Client: The target is a DUF7480 domain-containing protein from Snodgrassella, possibly just one domain of it: MKRSISKYLCWRLIFIPVLLITSCIRPYIPDIVLKKDGQPCISIPIDEDFFHRKKEFNITYLYVFQAGVGELWNKDYLDSEKPYYVKNQQCLYFNYRFQTNISYSIGFFSTEKGNDESQKSTNKNWTRYMRIIKKPDGTLQLLLDDEARDYS

The starting design is a 94-residue minibinder: QRAAPFTLASVRDLVRAFSRELRRLLERNRRRLSPDRLRLLAERVYNFYYFEAEEEARRSSGGSSEEADALVELAIELMYEFLERLVEELIARQ

Folding the sequences together gives this model.
Amino acid sequence: MKRSISKYLCWRLIFIPVLLITSCIRPYIPDIVLKKDGQPCISIPIDEDFFHRKKEFNITYLYVFQAGVGELWNKDYLDSEKPYYVKNQQCLYFNYRFQTNISYSIGFFSTEKGNDESQKSTNKNWTRYMRIIKKPDGTLQLLLDDEARDYS
Amino acid sequence: QRAAPFTLASVRDLVRAFSRELRRLLERNRRRLSPDRLRLLAERVYNFYYFEAEEEARRSSGGSSEEADALVELAIELMYEFLERLVEELIARQ
């Protein structure tokens, strides 16, 4: 049994706060649930540290990738005259019709709304693997992460 | 179709390909695009290589693997460090 790899990741996070800052370049994970129309609601999850704060996020770019294909669709809000702001748990508007049984990587870039003008928000990349399948009874099911990637 | 093993050589090759492609695209566009636009373009290129790295690693191990995941982590760290340095360099030259 080899536990050194897990210890490697833990030691990295514990000992190097600067690497924790650079490790924040790893994508954040959005919430995804199926809506009644069979299309996904992708949103920024609520954080326990934010339960008592109203926080808005500026969305600068939305994207949809397909494994082995590349970027299928995007929407660019950078420099838009009407910036796109959302709150936690608010469904992002993907003007894209997701198909069944396709392994997608979907996501978006966000920054914090300037509630504090002196604080610079970093660009956050949010992404998650998803697949929508049709079950034998005709209903739709959302698969996420490894389940979406490994479905055959 | 059987993929080659995902190794440190795979990481080196991915980082090299990313670095070359990123520099080519940003240099070609640096006079036309604002700093924020150059950053967005760079992040989009990074996304492509990020997903390529994860896909390649998964094919090589037939699924999830701790060793492959660690190599992907290394690749994405190296690629993003290069992105930061290059974007800063090109903005400074404007």

Where do they meet?

Consultant: The binder's second helix lies across target strands bearing Tyr61, Tyr63, Phe65 and Phe109. One end reaches the target's Asp76, Leu78 and Asp79, the other its Asp146, Arg149 and Asp150. The binder's third helix meets the target loop around Ile25. All structures and binding outcomes here are computed, not measured. Each design is compared with the reference, the best one so far.

Client: The binder's Glu55 only grazes the target's Ala67 and Arg149. What does glutamate 55 to alanine do?

Consultant: Predicted affinity is far lower, and no reliable bound arrangement emerges. Such light contacts don't explain a loss that large.

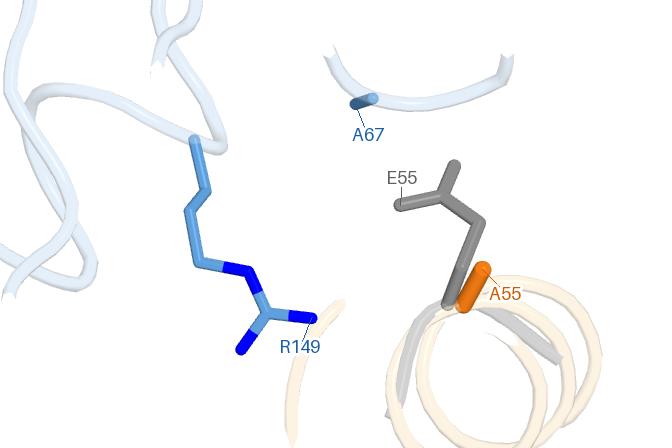
Glutamate 55 to alanine near Ala67 and Arg149, with the old side chain gray, the new one orange and target residues blue. The close-ups each come from a single predicted structure, whose polar contacts are dashed; the text follows the consensus of the predictions, so the two can differ.

Client: What about aspartate 36 to arginine with arginine 37 to lysine? Both original residues touch the target's Leu78, and Arg37 forms salt bridges with its Asp76 and Asp79.

Consultant: This is a much poorer predicted binder, with no dependable placement. Lysine keeps the charge but may not span both aspartates as arginine does, though either substitution could be responsible.

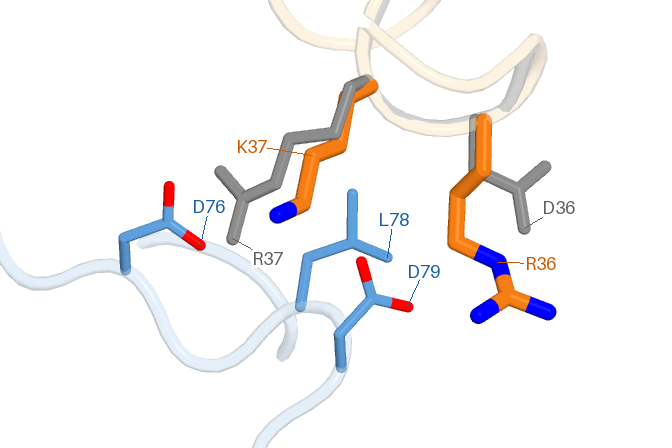
Aspartate 36 to arginine and arginine 37 to lysine, beside the target's Asp76, Leu78 and Asp79.

Client: And glutamate 54 to leucine? Glu54 rests against the target's Tyr129 and hydrogen-bonds to it, while its backbone bonds to the target's Arg149.

Consultant: The design is expected to be a weaker binder. Only the backbone bond remains, and a bulky, greasy side chain may suit this polar spot poorly.

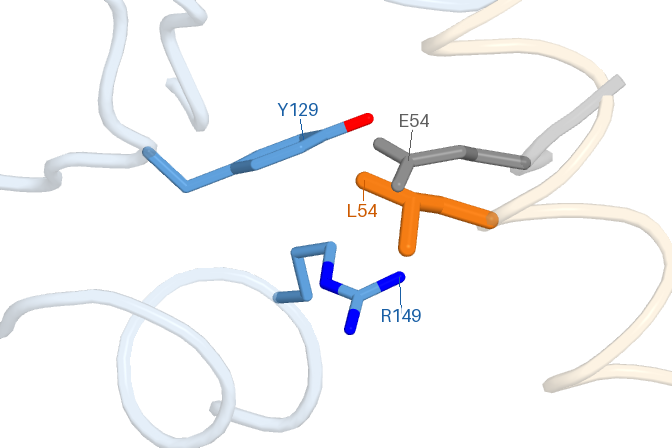
Glutamate 54 to leucine, with the target's Tyr129 and Arg149.

Client: Suppose we combine leucine 40 to methionine and glutamate 73 to arginine. Leu40 nestles against the target's Tyr61, Leu78 and Phe109, and Glu73 pairs with its Arg26.

Consultant: Predicted affinity is lower. The binder shifts and Met40 keeps the same neighbors, but Arg73 puts a positive charge beside the target's Arg26. Repulsion is a plausible cause, although the substitutions aren't separated.

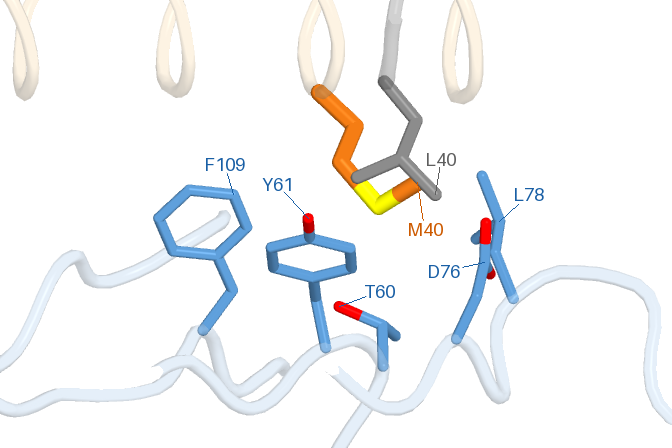
Leucine 40 to methionine among the target's Tyr61, Leu78 and Phe109.

Client: How about asparagine 47 to aspartate with glutamate 77 to tyrosine? Asn47 touches the target's Tyr63 and Phe109 and hydrogen-bonds to its Asn125. Glu77 brushes the target's Ser23 and Ile25.

Consultant: That makes a far poorer predicted binder, whose position is uncertain. Burying a charge beside aromatic rings could be costly, but the new tyrosine may also contribute.

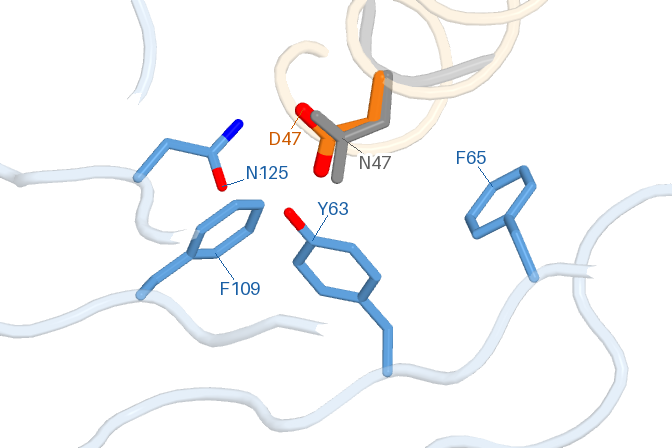
Asparagine 47 to aspartate near the target's Tyr63, Phe109 and Asn125.

Client: What happens with arginine 37 to isoleucine alone, at the position bridging the target's Asp76 and Asp79?

Consultant: Predicted affinity is much lower, and the model finds no convincing complex. Isoleucine cannot form salt bridges, so this acidic patch probably needs its arginine partner.

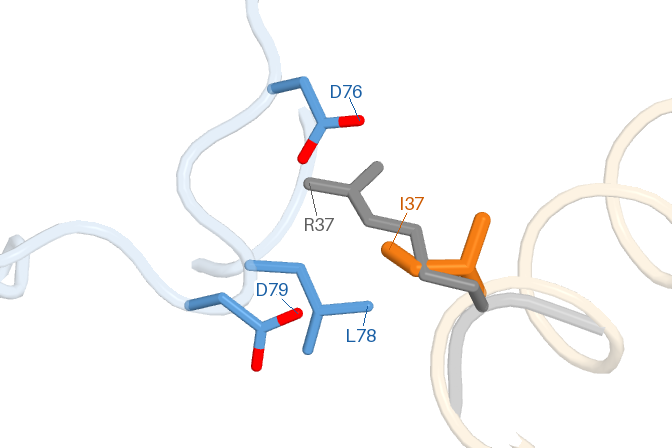
Arginine 37 to isoleucine beside the target's Asp76, Leu78 and Asp79.

Client: Take leucine 40 to lysine with phenylalanine 51 to tyrosine. Leu40 has its hydrophobic patch, and Phe51 sits among the target's Tyr63, Phe65, Ser105 and Thr127.

Consultant: We expect a far weaker binder, with no trustworthy fit. Lysine brings charge into a greasy patch, and tyrosine's hydroxyl may lack room. Either could be enough.

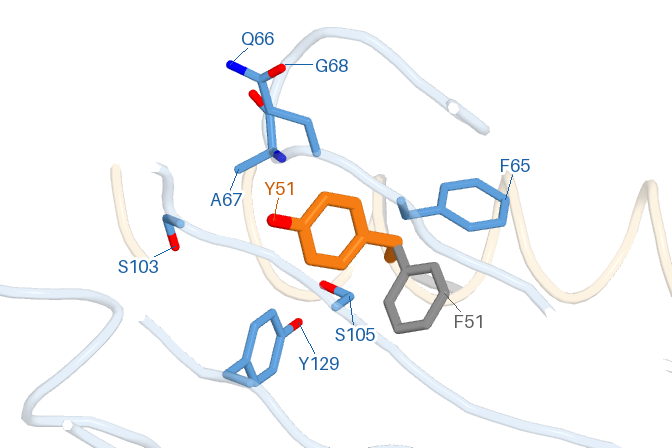
Phenylalanine 51 to tyrosine, with the target's Phe65, Ser105 and Tyr129.

Client: And phenylalanine 51 to asparagine, in that same pocket, with arginine 58 to tyrosine? Arg58 lies along the target's Arg149 and forms salt bridges with its Asp146 and Asp150.

Consultant: Predicted affinity is far lower. In a shifted complex, Asn51 touches the target's Phe65 and hydrogen-bonds to its Ser105, while Tyr58 hydrogen-bonds to its Asp150 and nearby backbone. These bonds apparently cannot replace the ring contacts and salt bridges, though each loss's share is unknown.

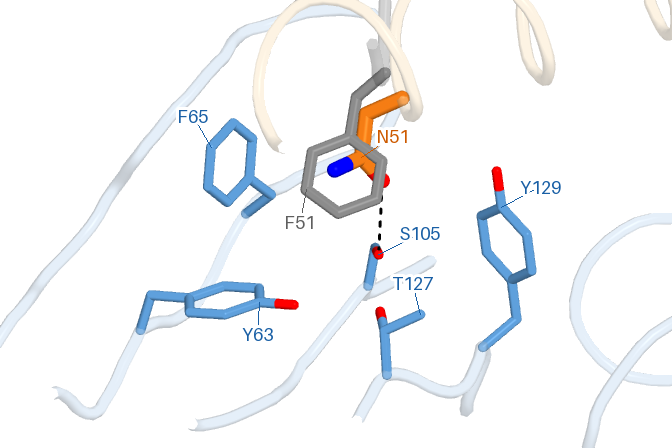
Phenylalanine 51 to asparagine near the target's Tyr63, Phe65, Ser105 and Thr127.

Client: What of glutamate 54 to alanine with glutamate 73 to aspartate? Their side chains engage the target's Tyr129 and Arg26, respectively.

Consultant: This is a better predicted binder and becomes the reference, with both substitutions carried forward. Ala54 makes no consistent contact, and Asp73 keeps the salt bridge. The binder resettles, bringing its Arg39, Glu43 and Arg44 to the target's Asn123, Asn125 and Phe109, respectively. Shorter side chains may permit this seating, but neither can be credited alone.

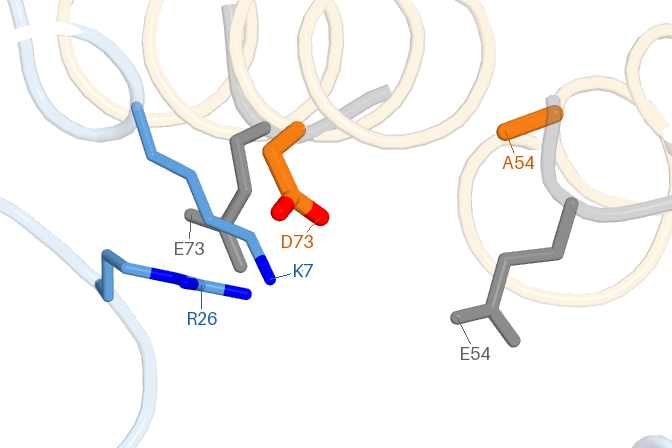
Glutamate 73 to aspartate and glutamate 54 to alanine, with the target's Lys7 and Arg26.

Client: From there, what does phenylalanine 51 to leucine do? The ring still contacts the target's Tyr63, Phe65, Ser105 and Thr127.

Consultant: Predicted affinity is about the same, so the reference stays. The binder moves, and Leu51 meets the target's Thr127, Arg128 and Tyr129. New hydrogen bonds from the binder's Tyr46 and Asn47 may offset the lost contacts.

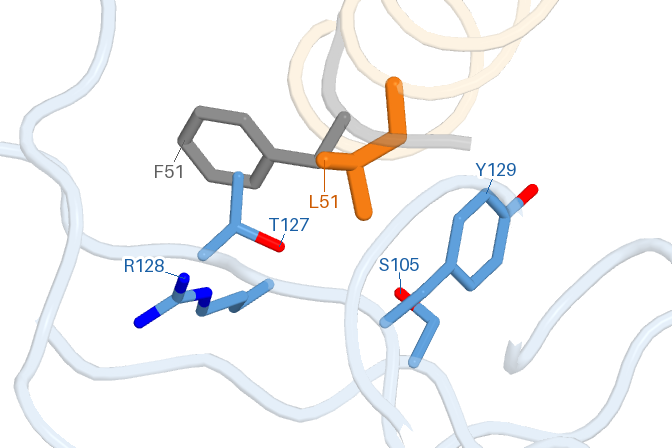
Phenylalanine 51 to leucine, with the target's Ser105, Thr127, Arg128 and Tyr129.

Client: And tyrosine 50 to phenylalanine? Tyr50 now just skims the target's Arg26, Pro27, Thr127 and Tyr129.

Consultant: The design is a comparable predicted binder and isn't kept. Phe50 stays lightly in touch with all but Arg26, suggesting that the hydroxyl adds little.

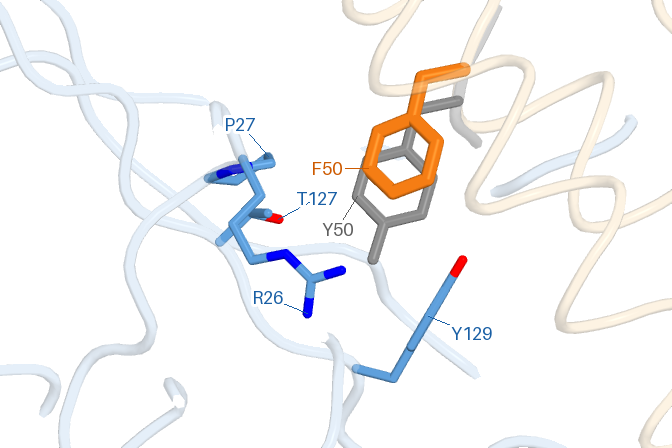
Tyrosine 50 to phenylalanine near the target's Arg26, Pro27, Thr127 and Tyr129.

Client: How does arginine 44 to glycine fare? Arg44 lies against the target's Tyr61 and Phe109, hydrogen-bonds to that tyrosine and pairs with the target's Glu71.

Consultant: It is expected to be a much weaker binder, and no bound position is convincing. Glycine removes all those side-chain interactions and may also loosen the helix.

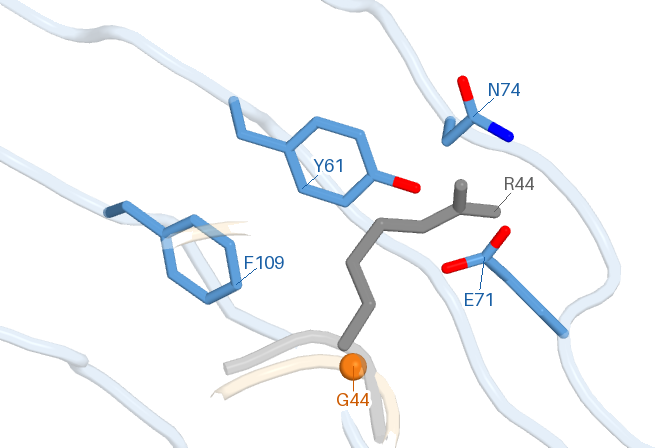
Arginine 44 to glycine, with the target's Tyr61, Glu71 and Phe109.

Client: What about arginine 39 to serine? Arg39 leans on the target's Asn123.

Consultant: Predicted affinity is lower. Ser39 has no lasting contact, probably because it is too short to reach. The binder's Tyr80 also loses touch with the target's Ile25.

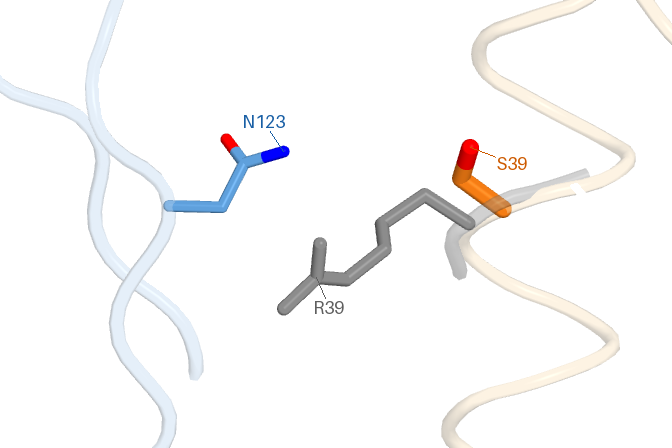
Arginine 39 to serine near the target's Asn123.

Client: And glutamate 81 to leucine? Glu81 is only marginally in contact with the target's Arg12, Cys24 and Ile25.

Consultant: Predicted affinity is essentially unchanged, and the reference stands. Leu81 merely brushes Ile25, so the position seems too peripheral for added hydrophobicity to help.

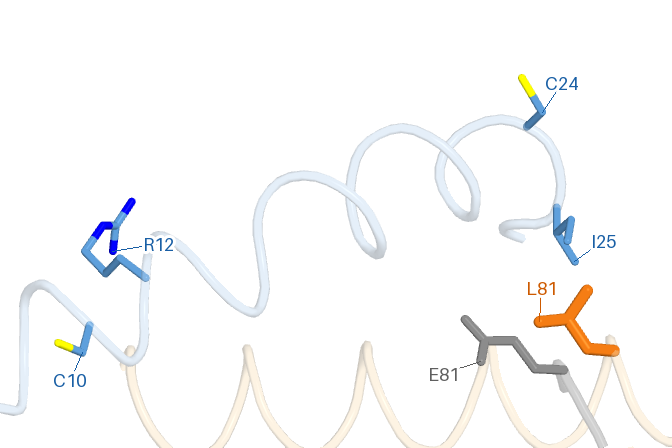
Glutamate 81 to leucine near the target's Arg12, Cys24 and Ile25.

Client: Consider asparagine 47 to tyrosine. In the reference, Asn47 touches the target's Tyr63 and hydrogen-bonds to its Asn125.

Consultant: The result is a far poorer predicted binder. Tyr47 still bonds to Asn125 and reaches the target's Phe109, but leaves Tyr63, and the binder's Arg39 loses the target's Asn123. The large ring may disturb how the helix sits.

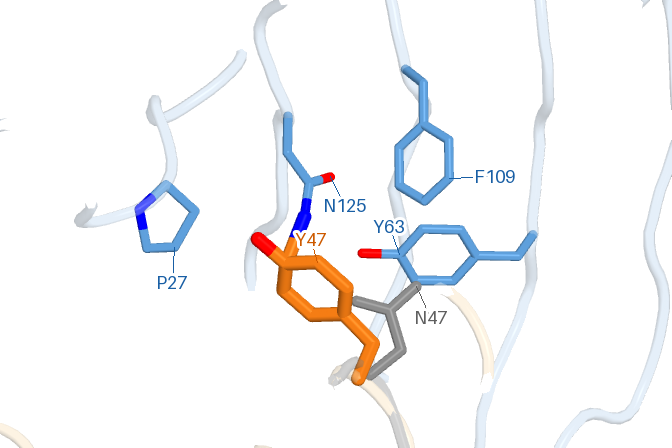
Asparagine 47 to tyrosine among the target's Tyr63, Phe109 and Asn125.

Client: What does phenylalanine 51 to methionine do in the pocket by the target's Tyr63 and Phe65?

Consultant: Predicted affinity is much lower, with no credible docking arrangement. Since leucine is tolerated, hydrophobicity alone seems insufficient. Methionine's flexible, unbranched chain may be the wrong shape.

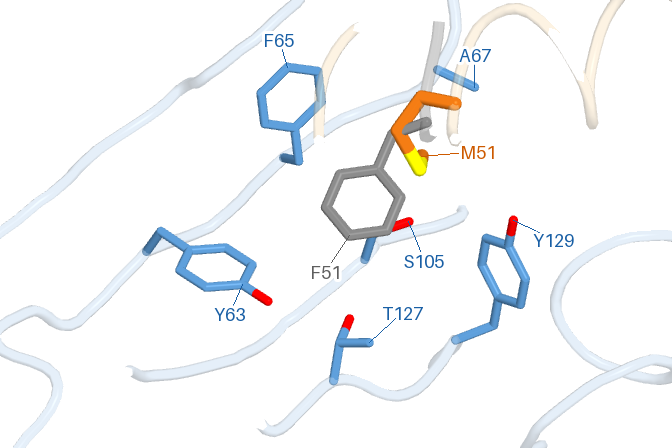
Phenylalanine 51 to methionine, with the target's Tyr63, Phe65, Ser105 and Thr127.

Client: And phenylalanine 48 to asparagine? Phe48 rests on the target's Phe65.

Consultant: This is expected to be a stronger binder, and it becomes the reference. Asn48 still touches Phe65, while the binder's Arg58 gains salt bridges with the target's Asp146 and Asp150. A smaller residue may let the helix settle better, but those bridges also appear with Phe50 without benefit, so they aren't the whole explanation.

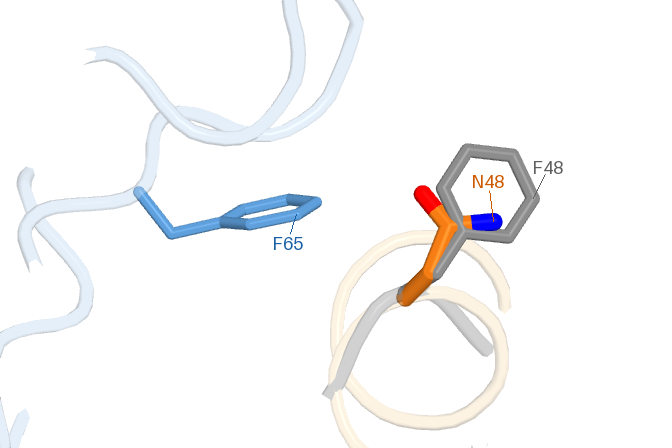
Phenylalanine 48 to asparagine beside the target's Phe65.

Client: What about tyrosine 50 to phenylalanine with tyrosine 80 to arginine? Tyr50 grazes the target's Pro27, Thr127 and Tyr129, and Tyr80 lies against its Ile25.

Consultant: Predicted affinity is far lower. Arg80 still touches Ile25, but Phe50 has no persistent contact, and the shifted binder's Arg39 and Glu43 lose the target's Asn123 and Asn125. Phe50 alone is neutral in the previous reference, which casts suspicion on Arg80 without proving it responsible.

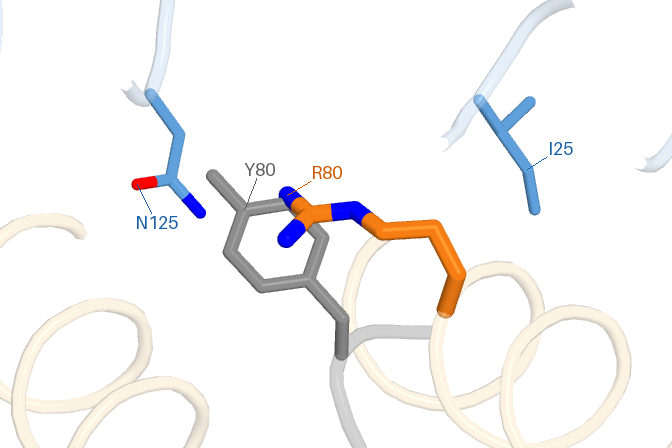
Tyrosine 80 to arginine, with the target's Ile25 and Asn125.

Client: Which design is best overall?

Consultant: The one carrying phenylalanine 48 to asparagine, glutamate 54 to alanine and glutamate 73 to aspartate. It is a far better predicted binder than the start, with a confidently modelled interface: QRAAPFTLASVRDLVRAFSRELRRLLERNRRRLSPDRLRLLAERVYNNYYFEAAEEARRSSGGSSEEADALVDLAIELMYEFLERLVEELIARQ

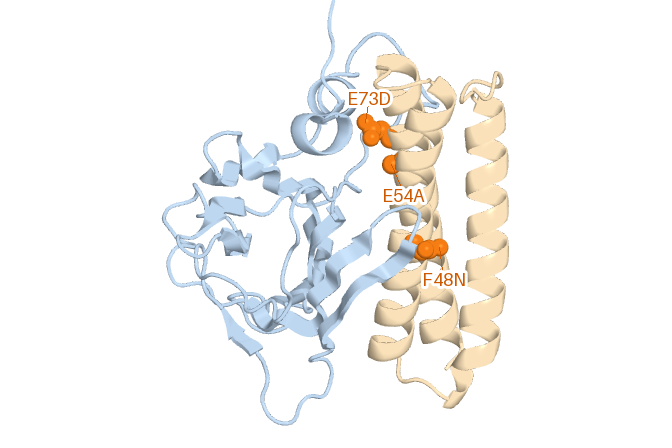
The final complex, with the target pale blue, the binder pale orange and the substituted side chains as orange spheres.

Client: So what does this target want from a binder?

Consultant: The predictions favor a helix with arginines at 37 and 44, facing the target's Asp76, Asp79 and Glu71, and a long side chain at 39 to reach its Asn123. Between the charged ends, they favor compact, neutral Asn47 and either phenylalanine or leucine at 51, with asparagine over phenylalanine at 48. Glu55 is worth keeping despite its modest contacts.

Evidence from paired substitutions is less certain, but supports hydrophobic Leu40, Arg58 facing the target's Asp146 and Asp150, small Ala54, an acidic residue at 73 and Tyr80 against the target's Ile25. The predictions argue against stripping those arginines, adding bulk at 47, or placing leucine at 54 or methionine at 51, and more tentatively against charge at 40 or 47.